Reading a nanobody interface on Mediator subunit 31

The target, Mediator of RNA polymerase II transcription subunit 31: MMAGKVLPETEEQNKIRFQVELEFVQCLANPNYIHFLAQRGYLKEQTFVNYLRYLQYWREPEYARYLKYPMCLHFLELLQHEHFRRECVSAQVSNH

The starting nanobody (VHH): QVQLQESGGGLVQAGGSLRLSCAKSGRTFDTIIMGWFRQAPGKEREFVAAIMAGGDTTNYADSVKGRFTILRDKGMNTAYLQMNSLEPEDTAVYYCAALVLRRGSPRPDLFWGQGTQVTVSS

Predicted complex (target, then binder):
Amino acid sequence: MMAGKVLPETEEQNKIRFQVELEFVQCLANPNYIHFLAQRGYLKEQTFVNYLRYLQYWREPEYARYLKYPMCLHFLELLQHEHFRRECVSAQVSNH
Amino acid sequence: QVQLQESGGGLVQAGGSLRLSCAKSGRTFDTIIMGWFRQAPGKEREFVAAIMAGGDTTNYADSVKGRFTILRDKGMNTAYLQMNSLEPEDTAVYYCAALVLRRGSPRPDLFWGQGTQVTVSS
Repeated sequence: MMAGKVLPETEEQNKIRFQVELEFVQCLANPNYIHFLAQRGYLKEQTFVNYLRYLQYWREPEYARYLKYPMCLHFLELLQHEHFRRECVSAQVSNH
Repeated sequence: QVQLQESGGGLVQAGGSLRLSCAKSGRTFDTIIMGWFRQAPGKEREFVAAIMAGGDTTNYADSVKGRFTILRDKGMNTAYLQMNSLEPEDTAVYYCAALVLRRGSPRPDLFWGQGTQVTVSS
């Protein structure tokens, strides 16, 4: 079952996905991490930008309650804007 | 099509070290997280370590902190797990996992390798 991709996902696979995405979305609370993403070209990749839009499901109450660092939602919202993504390449992400 | 291949498993004495590798096919910048999970006989698969896109953010299970180090290459196409001070309790099949972006859908796919056996003898 766990060797290779299985569609649709099992209960265990969904739980793991939830845990992994929880850890990732909370990294967005760290401006230094956002700067690293920008420097490495992630914020210019359309597939990554689409993923950031997808992660907005963490704003729904049933997901947001698990966030230890809710500031990640603030940065997630800012990251939806191309102007902000361009500014993240510079050293000063926290100016807003 | 993304494929993950683990290598580096084997038999090692307690106190020893082993380095696992996981090679992922595919594009640079399509991997959000690479990580390692393990499964001992009769137990559920458990988290060991993960490394995030961007390269310097890692997370470890409490049971391996200070002993294991996860590393990656620049493009997130290869992850490594350096395992030091191995204990018999570390005996398990180790699985590489990757959360990978796909074209045409914002929801990434979760891929797994086939696993590599690590056996720590006393």

The site is mostly helical. On the target it includes a nonpolar stretch at I16, V20 and F24, aromatic residues at Y33, F36, Y42, F48, Y51 and Y54, and charges such as E9, R17, E23 and R40. Both chains are numbered sequentially, with no antibody scheme, and edits always refer to the binder. All structures and outcomes here are predicted by a model, and none is measured.

The first mutant combines D30->I in CDR1 with D56->P in CDR2, and it scores above the starting design. Neither aspartate has a steady partner, whereas I30 rests against target Y42 and E45, and P56 against target F36. Nonpolar side chains plausibly suit these aromatic surfaces better than carboxylates, though the credit cannot be divided. Both edits carry forward.

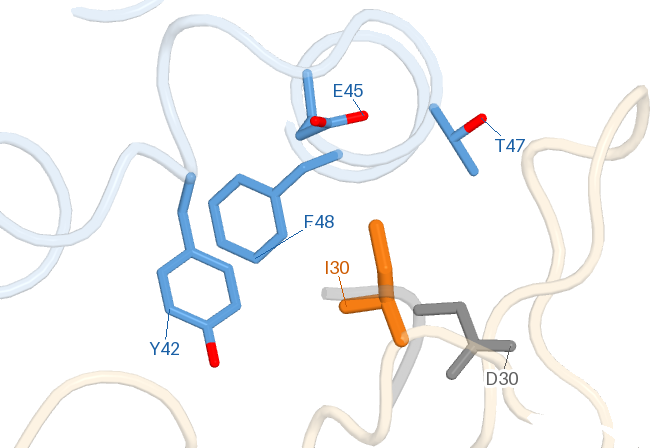
D30->I beside target Y42, E45, T47 and F48, with the old side chain gray, the new one orange and the target blue. Here and below, any dashes link polar atoms that lie close in one sampled model; only those that persist from model to model count as bonds in the text.

With R107->V and D109->P in CDR3, predicted binding is about level with the best design so far, so neither is kept. Valine retains the contact with target Y54 but gives up a salt bridge to target E9. It also removes a positive charge from beside target R17, which may offset that loss. Position 109 only grazes R17 either way.

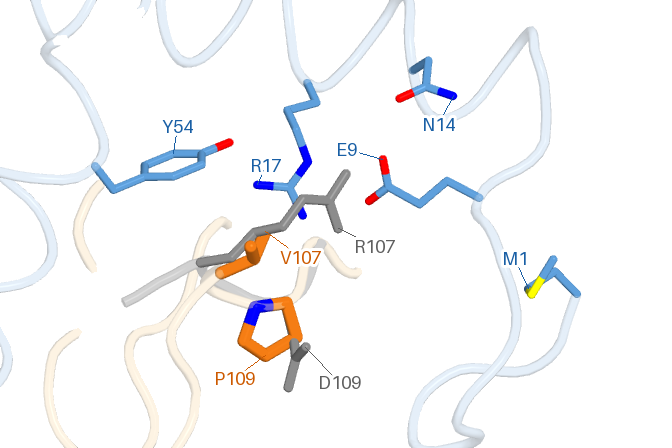
R107->V and D109->P with target E9, R17 and Y54.

N59->S, alone in CDR2, is predicted to boost binding and joins the best design so far. Both side chains touch target E23 and hydrogen-bond to it, so the contacts do not explain the gain. Perhaps the shorter serine makes the bond more comfortably.

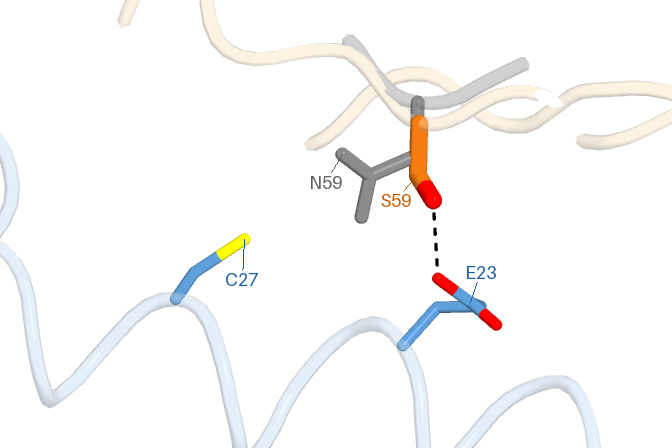
N59->S with target E23 and C27.

L101->Y in CDR3 scores far below the best design so far. Tyrosine meets the same target residues as leucine: T47, F48 and Y51. With the partners unchanged, a poor fit for the larger, rigid ring is only an inference.

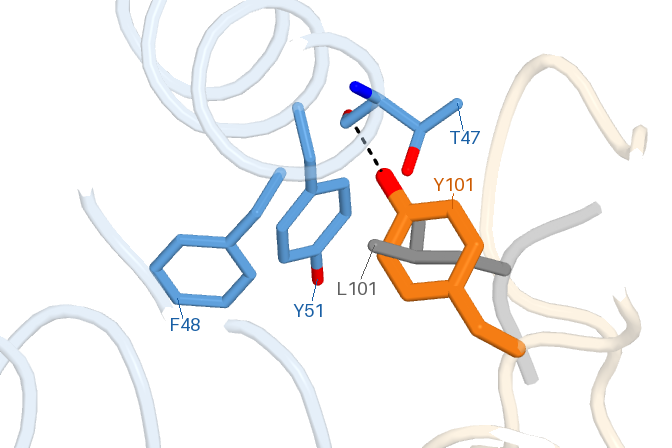
L101->Y with target T47, F48 and Y51.

Pairing F29->D in CDR1 with R107->G in CDR3 makes predicted binding weaker. Binder F29 had been lying against target T47, and R107 against target E9, R17 and Y54. Neither replacement holds a steady contact, so either loss could be responsible.

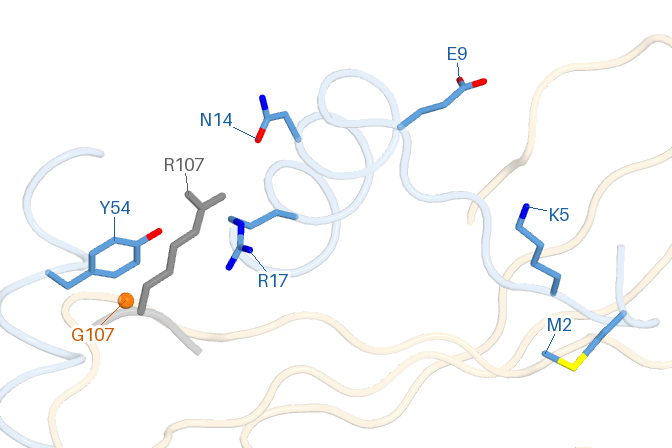
R107->G with target E9, R17 and Y54.

G54->S in CDR2 is strongly disfavored by the calculation. The glycine sits lightly against target Y33, F36, L37, R40 and Y42. Serine makes firmer contact with Y33 and F36, but binder A53 loses its backbone hydrogen bond to Y33 and its contact with Y42, while binder P56 leaves F36. Even a small side chain seems to unseat this loop.

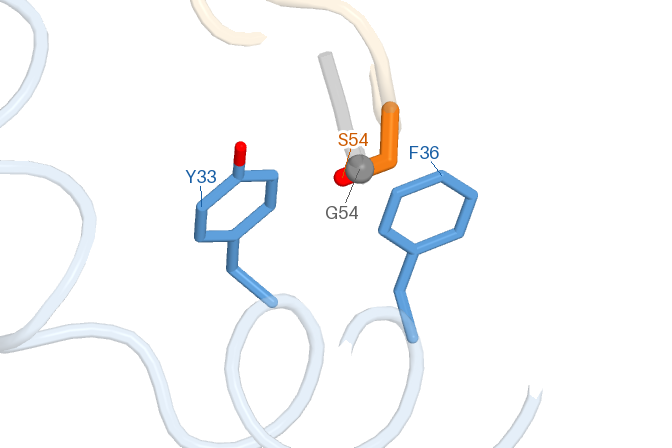
G54->S near target Y33 and F36, with the old binder laid onto the new pose.

The mutant with I30->D in CDR1 and S105->Y in CDR3 is less likely to bind, by the model. Restoring the aspartate removes the contacts with target Y42 and E45, while Y105 reaches target K5 in place of serine's faint touch on T47. This fits a preference for a nonpolar residue at 30, although the tyrosine could share the blame.

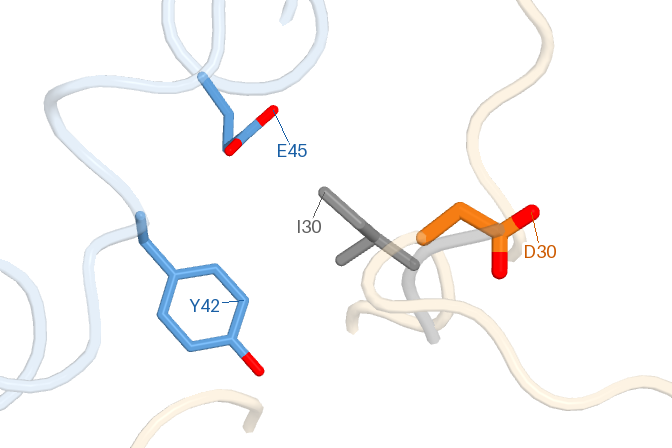
I30->D with target Y42 and E45.

For L101->F in CDR3, predicted binding is much weaker. The ring still meets target T47, F48 and Y51, but binder L99 loses target E21 and binder P108 loses target Y54. Since phenylalanine fares as poorly as tyrosine, the ring itself looks more troublesome than the hydroxyl.

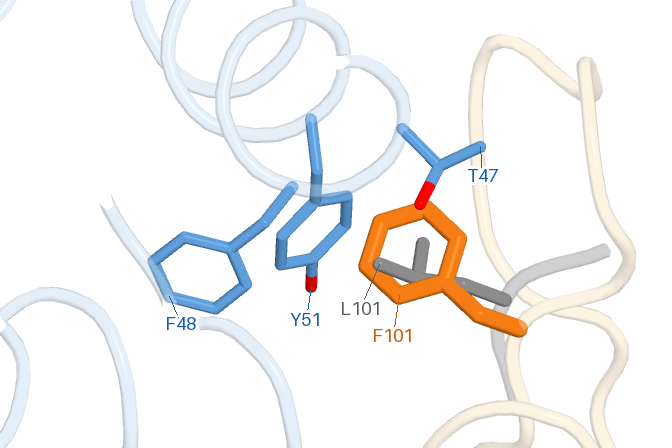
L101->F with target T47, F48 and Y51.

G54->E in CDR2, together with A97->G in CDR3, scores below the best design so far. Glutamate gains a salt bridge to target R40, a hydrogen bond to Y42 and contact with F36 and L37. As with serine, however, binder A53 loses its hold on target Y33 and Y42. G97 also gives up alanine's light touch on target I16. The new bonds may not repay the disturbance to CDR2.

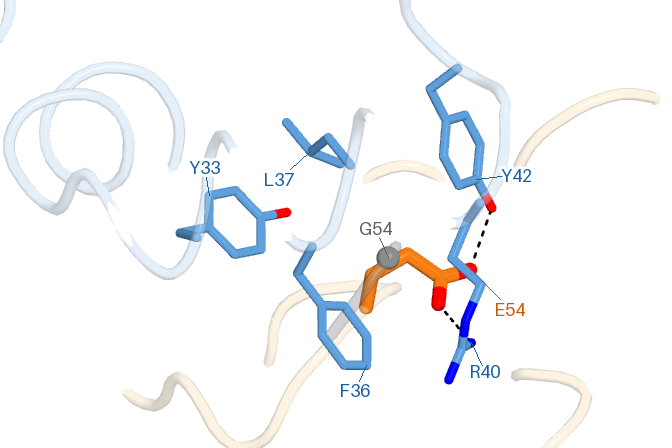
G54->E with target Y33, F36, L37, R40 and Y42.

A53->W in CDR2 is predicted to diminish binding sharply. Tryptophan stays against target Y42, but the backbone hydrogen bond to target Y33 disappears. Binder P56, L99 and P108 also lose contacts, suggesting that the bulky ring shifts the nanobody well beyond this loop.

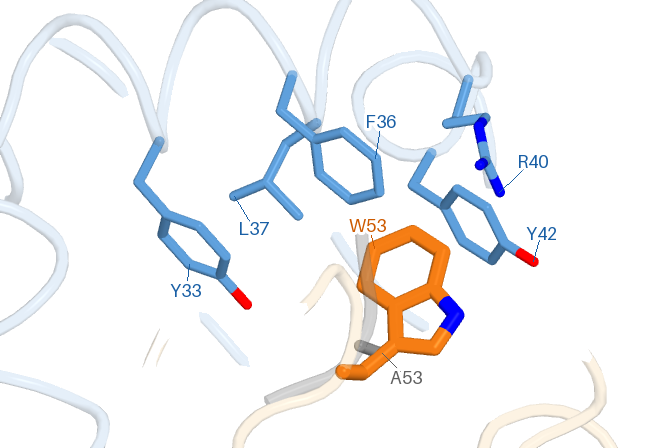
A53->W with target Y33, F36, L37, R40 and Y42.

The calculation is about indifferent to L99->A with R103->Q, both in CDR3, and they are left behind. Leucine touches target V20 and E21, while alanine only brushes V20, and binder L110 loses target Q13. Position 103 hardly reaches target T47 in either form. Leucine's bulk at 99 appears dispensable in this pairing.

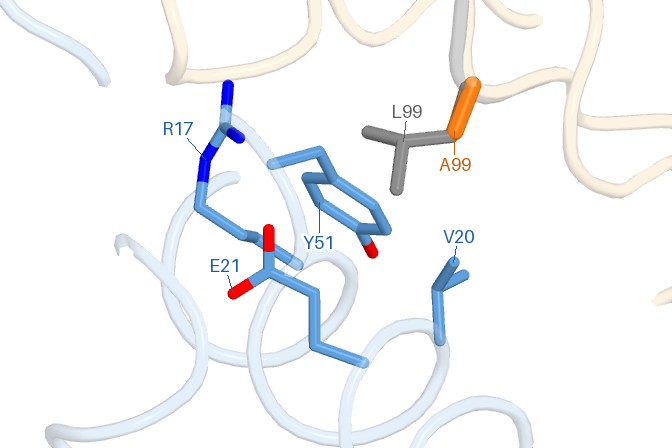
L99->A with target R17, V20, E21 and Y51.

G54->R in CDR2 scores far below the best design so far. The model cannot place this mutant reliably, so there are no new contacts to interpret. A long positive side chain near target R40 could add repulsion to the apparent intolerance of side chains here.

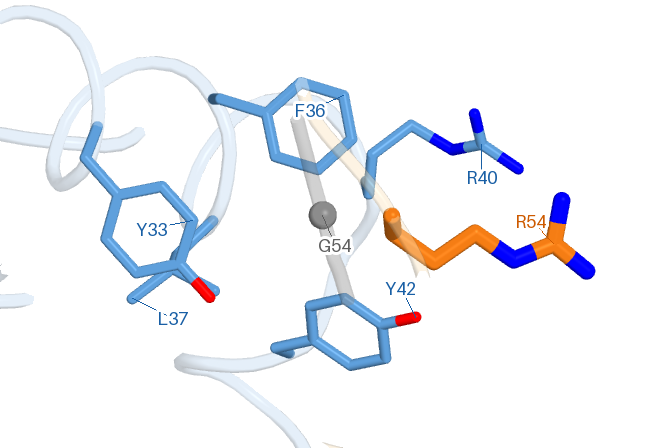
G54->R with target Y33, F36, L37, R40 and Y42.

A53->L in CDR2 with R107->K in CDR3 leaves predicted binding essentially unchanged, and the pair is not adopted. Leucine preserves the backbone bond to target Y33 and the contact with Y42, and adds L37 and F48. Lysine stays by target R17 and Y54 but lacks the E9 salt bridge. The effects may cancel or both be small, but 53 evidently has room for more than alanine.

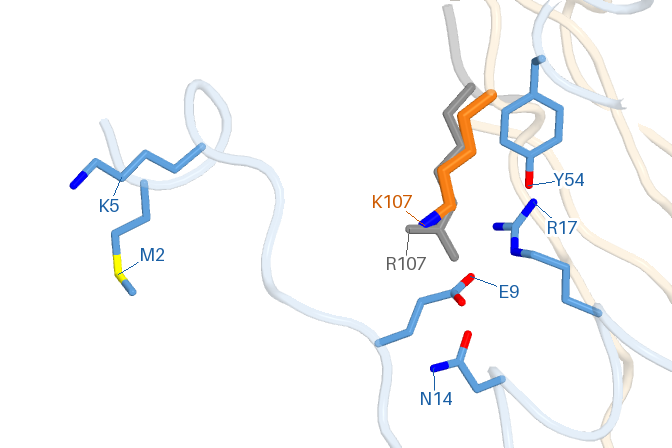
R107->K with target E9, R17 and Y54.

I30->L in CDR1 plus L110->V in CDR3 scores about even with the best design so far, which stands. L30 keeps target Y42 and trades E45 for F48. The shorter V110 keeps target I16 and R17 but loses Q13. These modest aliphatic swaps seem tolerated together.

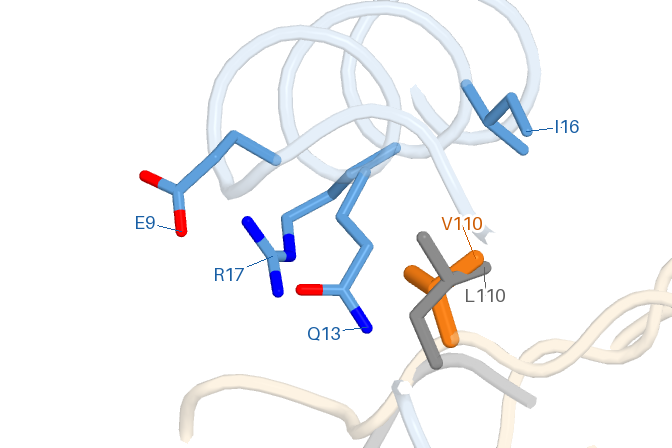
L110->V with target E9, Q13, I16 and R17.

Combining I30->W in CDR1 with L101->V in CDR3 makes the nanobody much less likely to bind, by the model. W30 adds target F48 to isoleucine's Y42 and E45, while V101 loses target F48 and Y51 and keeps only T47. Valine may be too short for that aromatic patch, though crowding by the tryptophan cannot be excluded.

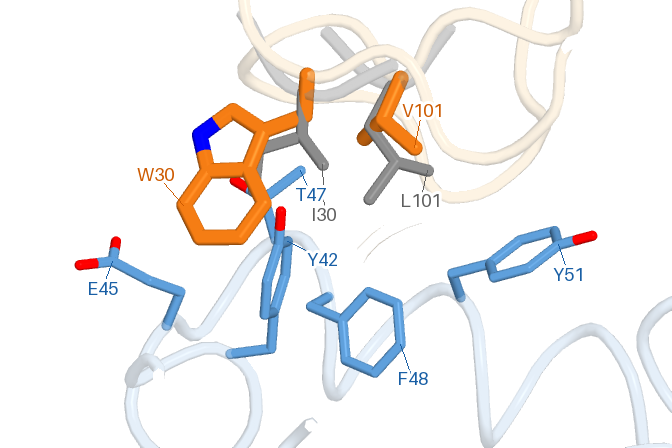
I30->W and L101->V with target Y42, E45, T47, F48 and Y51.

A53->V in CDR2 with L99->F in CDR3 is disfavored by the calculation. Valine keeps the backbone bond to target Y33 and the Y42 contact, and adds F48. F99 holds target V20 but exchanges E21 for R17, while binder P108 and L110 lose target Y54 and Q13. That points tentatively to the ring disturbing CDR3, though neither edit is isolated.

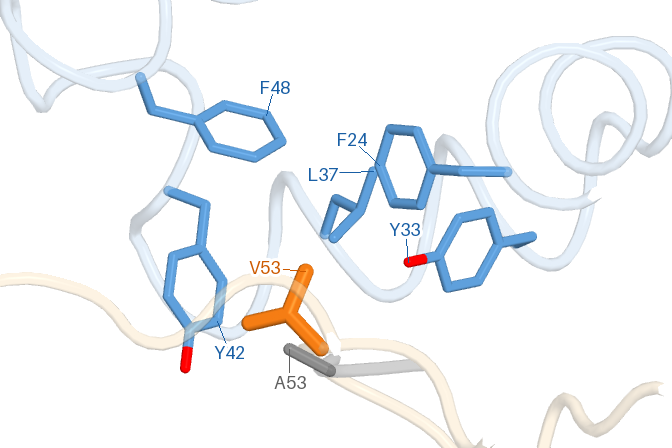
A53->V with target F24, Y33, L37, Y42 and F48.

Predicted binding is stronger with T57->L in CDR2 and P108->G in CDR3, and both enter the best design so far. Leucine covers target C27 and Y33 as threonine did, with a more nonpolar surface. Glycine gives up proline's contacts with target Y51 and Y54 but keeps the backbone hydrogen bond to target R17. Binder R107 gains its own backbone bond to R17, and binder L99 reaches Y51. A more flexible CDR3 may settle better, or the leucine may supply the gain.

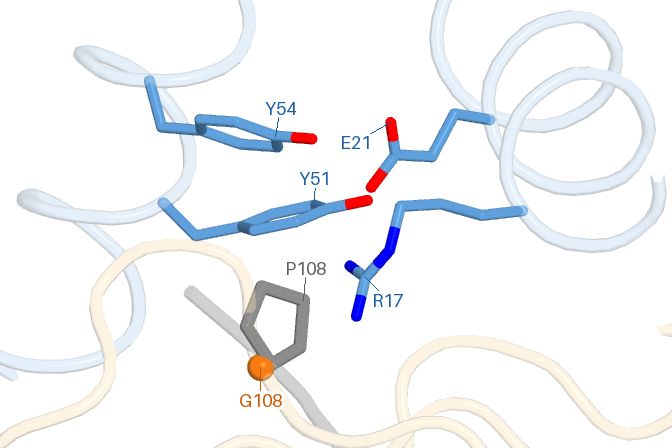
P108->G with target R17, E21, Y51 and Y54.

R107->G and D109->L in CDR3 make little predicted difference and are not kept. G107 retains the backbone bond to target R17, shedding the E9 salt bridge, the Y54 contact and the like charge beside R17. Position 109 remains marginal, and binder L110 loses target Q13. Here the backbone at 107 seems to matter more than its side chain.

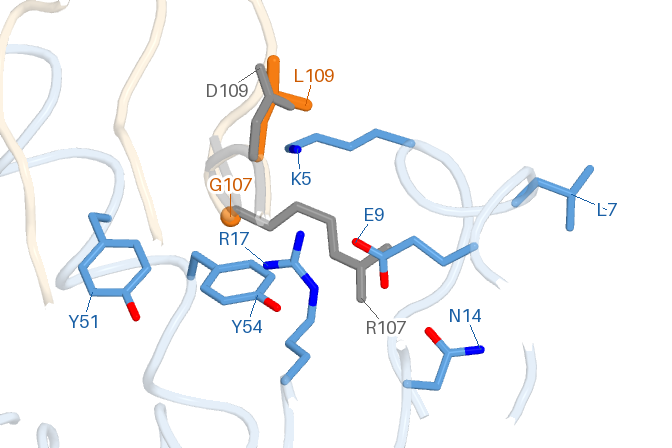
R107->G and D109->L with target E9, R17, Y51 and Y54.

The best design overall carries D30->I, D56->P, T57->L, N59->S and P108->G. It scores far above the start, and the model is confident of its interface.

Its sequence is: QVQLQESGGGLVQAGGSLRLSCAKSGRTFITIIMGWFRQAPGKEREFVAAIMAGGPLTSYADSVKGRFTILRDKGMNTAYLQMNSLEPEDTAVYYCAALVLRRGSPRGDLFWGQGTQVTVSS

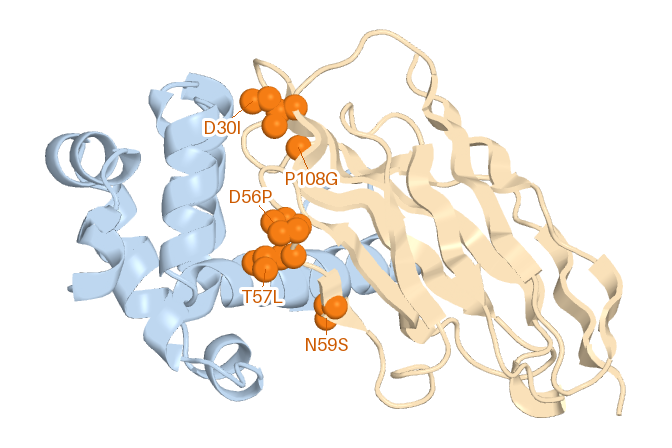
The final complex, with the target pale blue, the binder pale orange and side chains that differ from the start as orange spheres.

The predictions favor a largely nonpolar binder face. Binder I32, I33 and M52 cover target F24 and its neighbors, while framework F37 and W112 cover target I16, although none of these was varied. Around them, the favored choices are a medium aliphatic residue at 30 against target Y42, proline at 56 against F36 and leucine at 57 against C27 and Y33, each tested only in pairs. Serine is preferred to asparagine at 59 for bonding to target E23.

The calculation is strictest about glycine at binder 54 and leucine at 101. It favors keeping the backbone bonds from binder 53 to target Y33 and from binder 107 and 108 to target R17, with glycine at 108, while the side chain at 107 is fairly negotiable. It argues against aromatic rings at 101, tryptophan at 53 and every side chain tried at 54, even one that gains a salt bridge.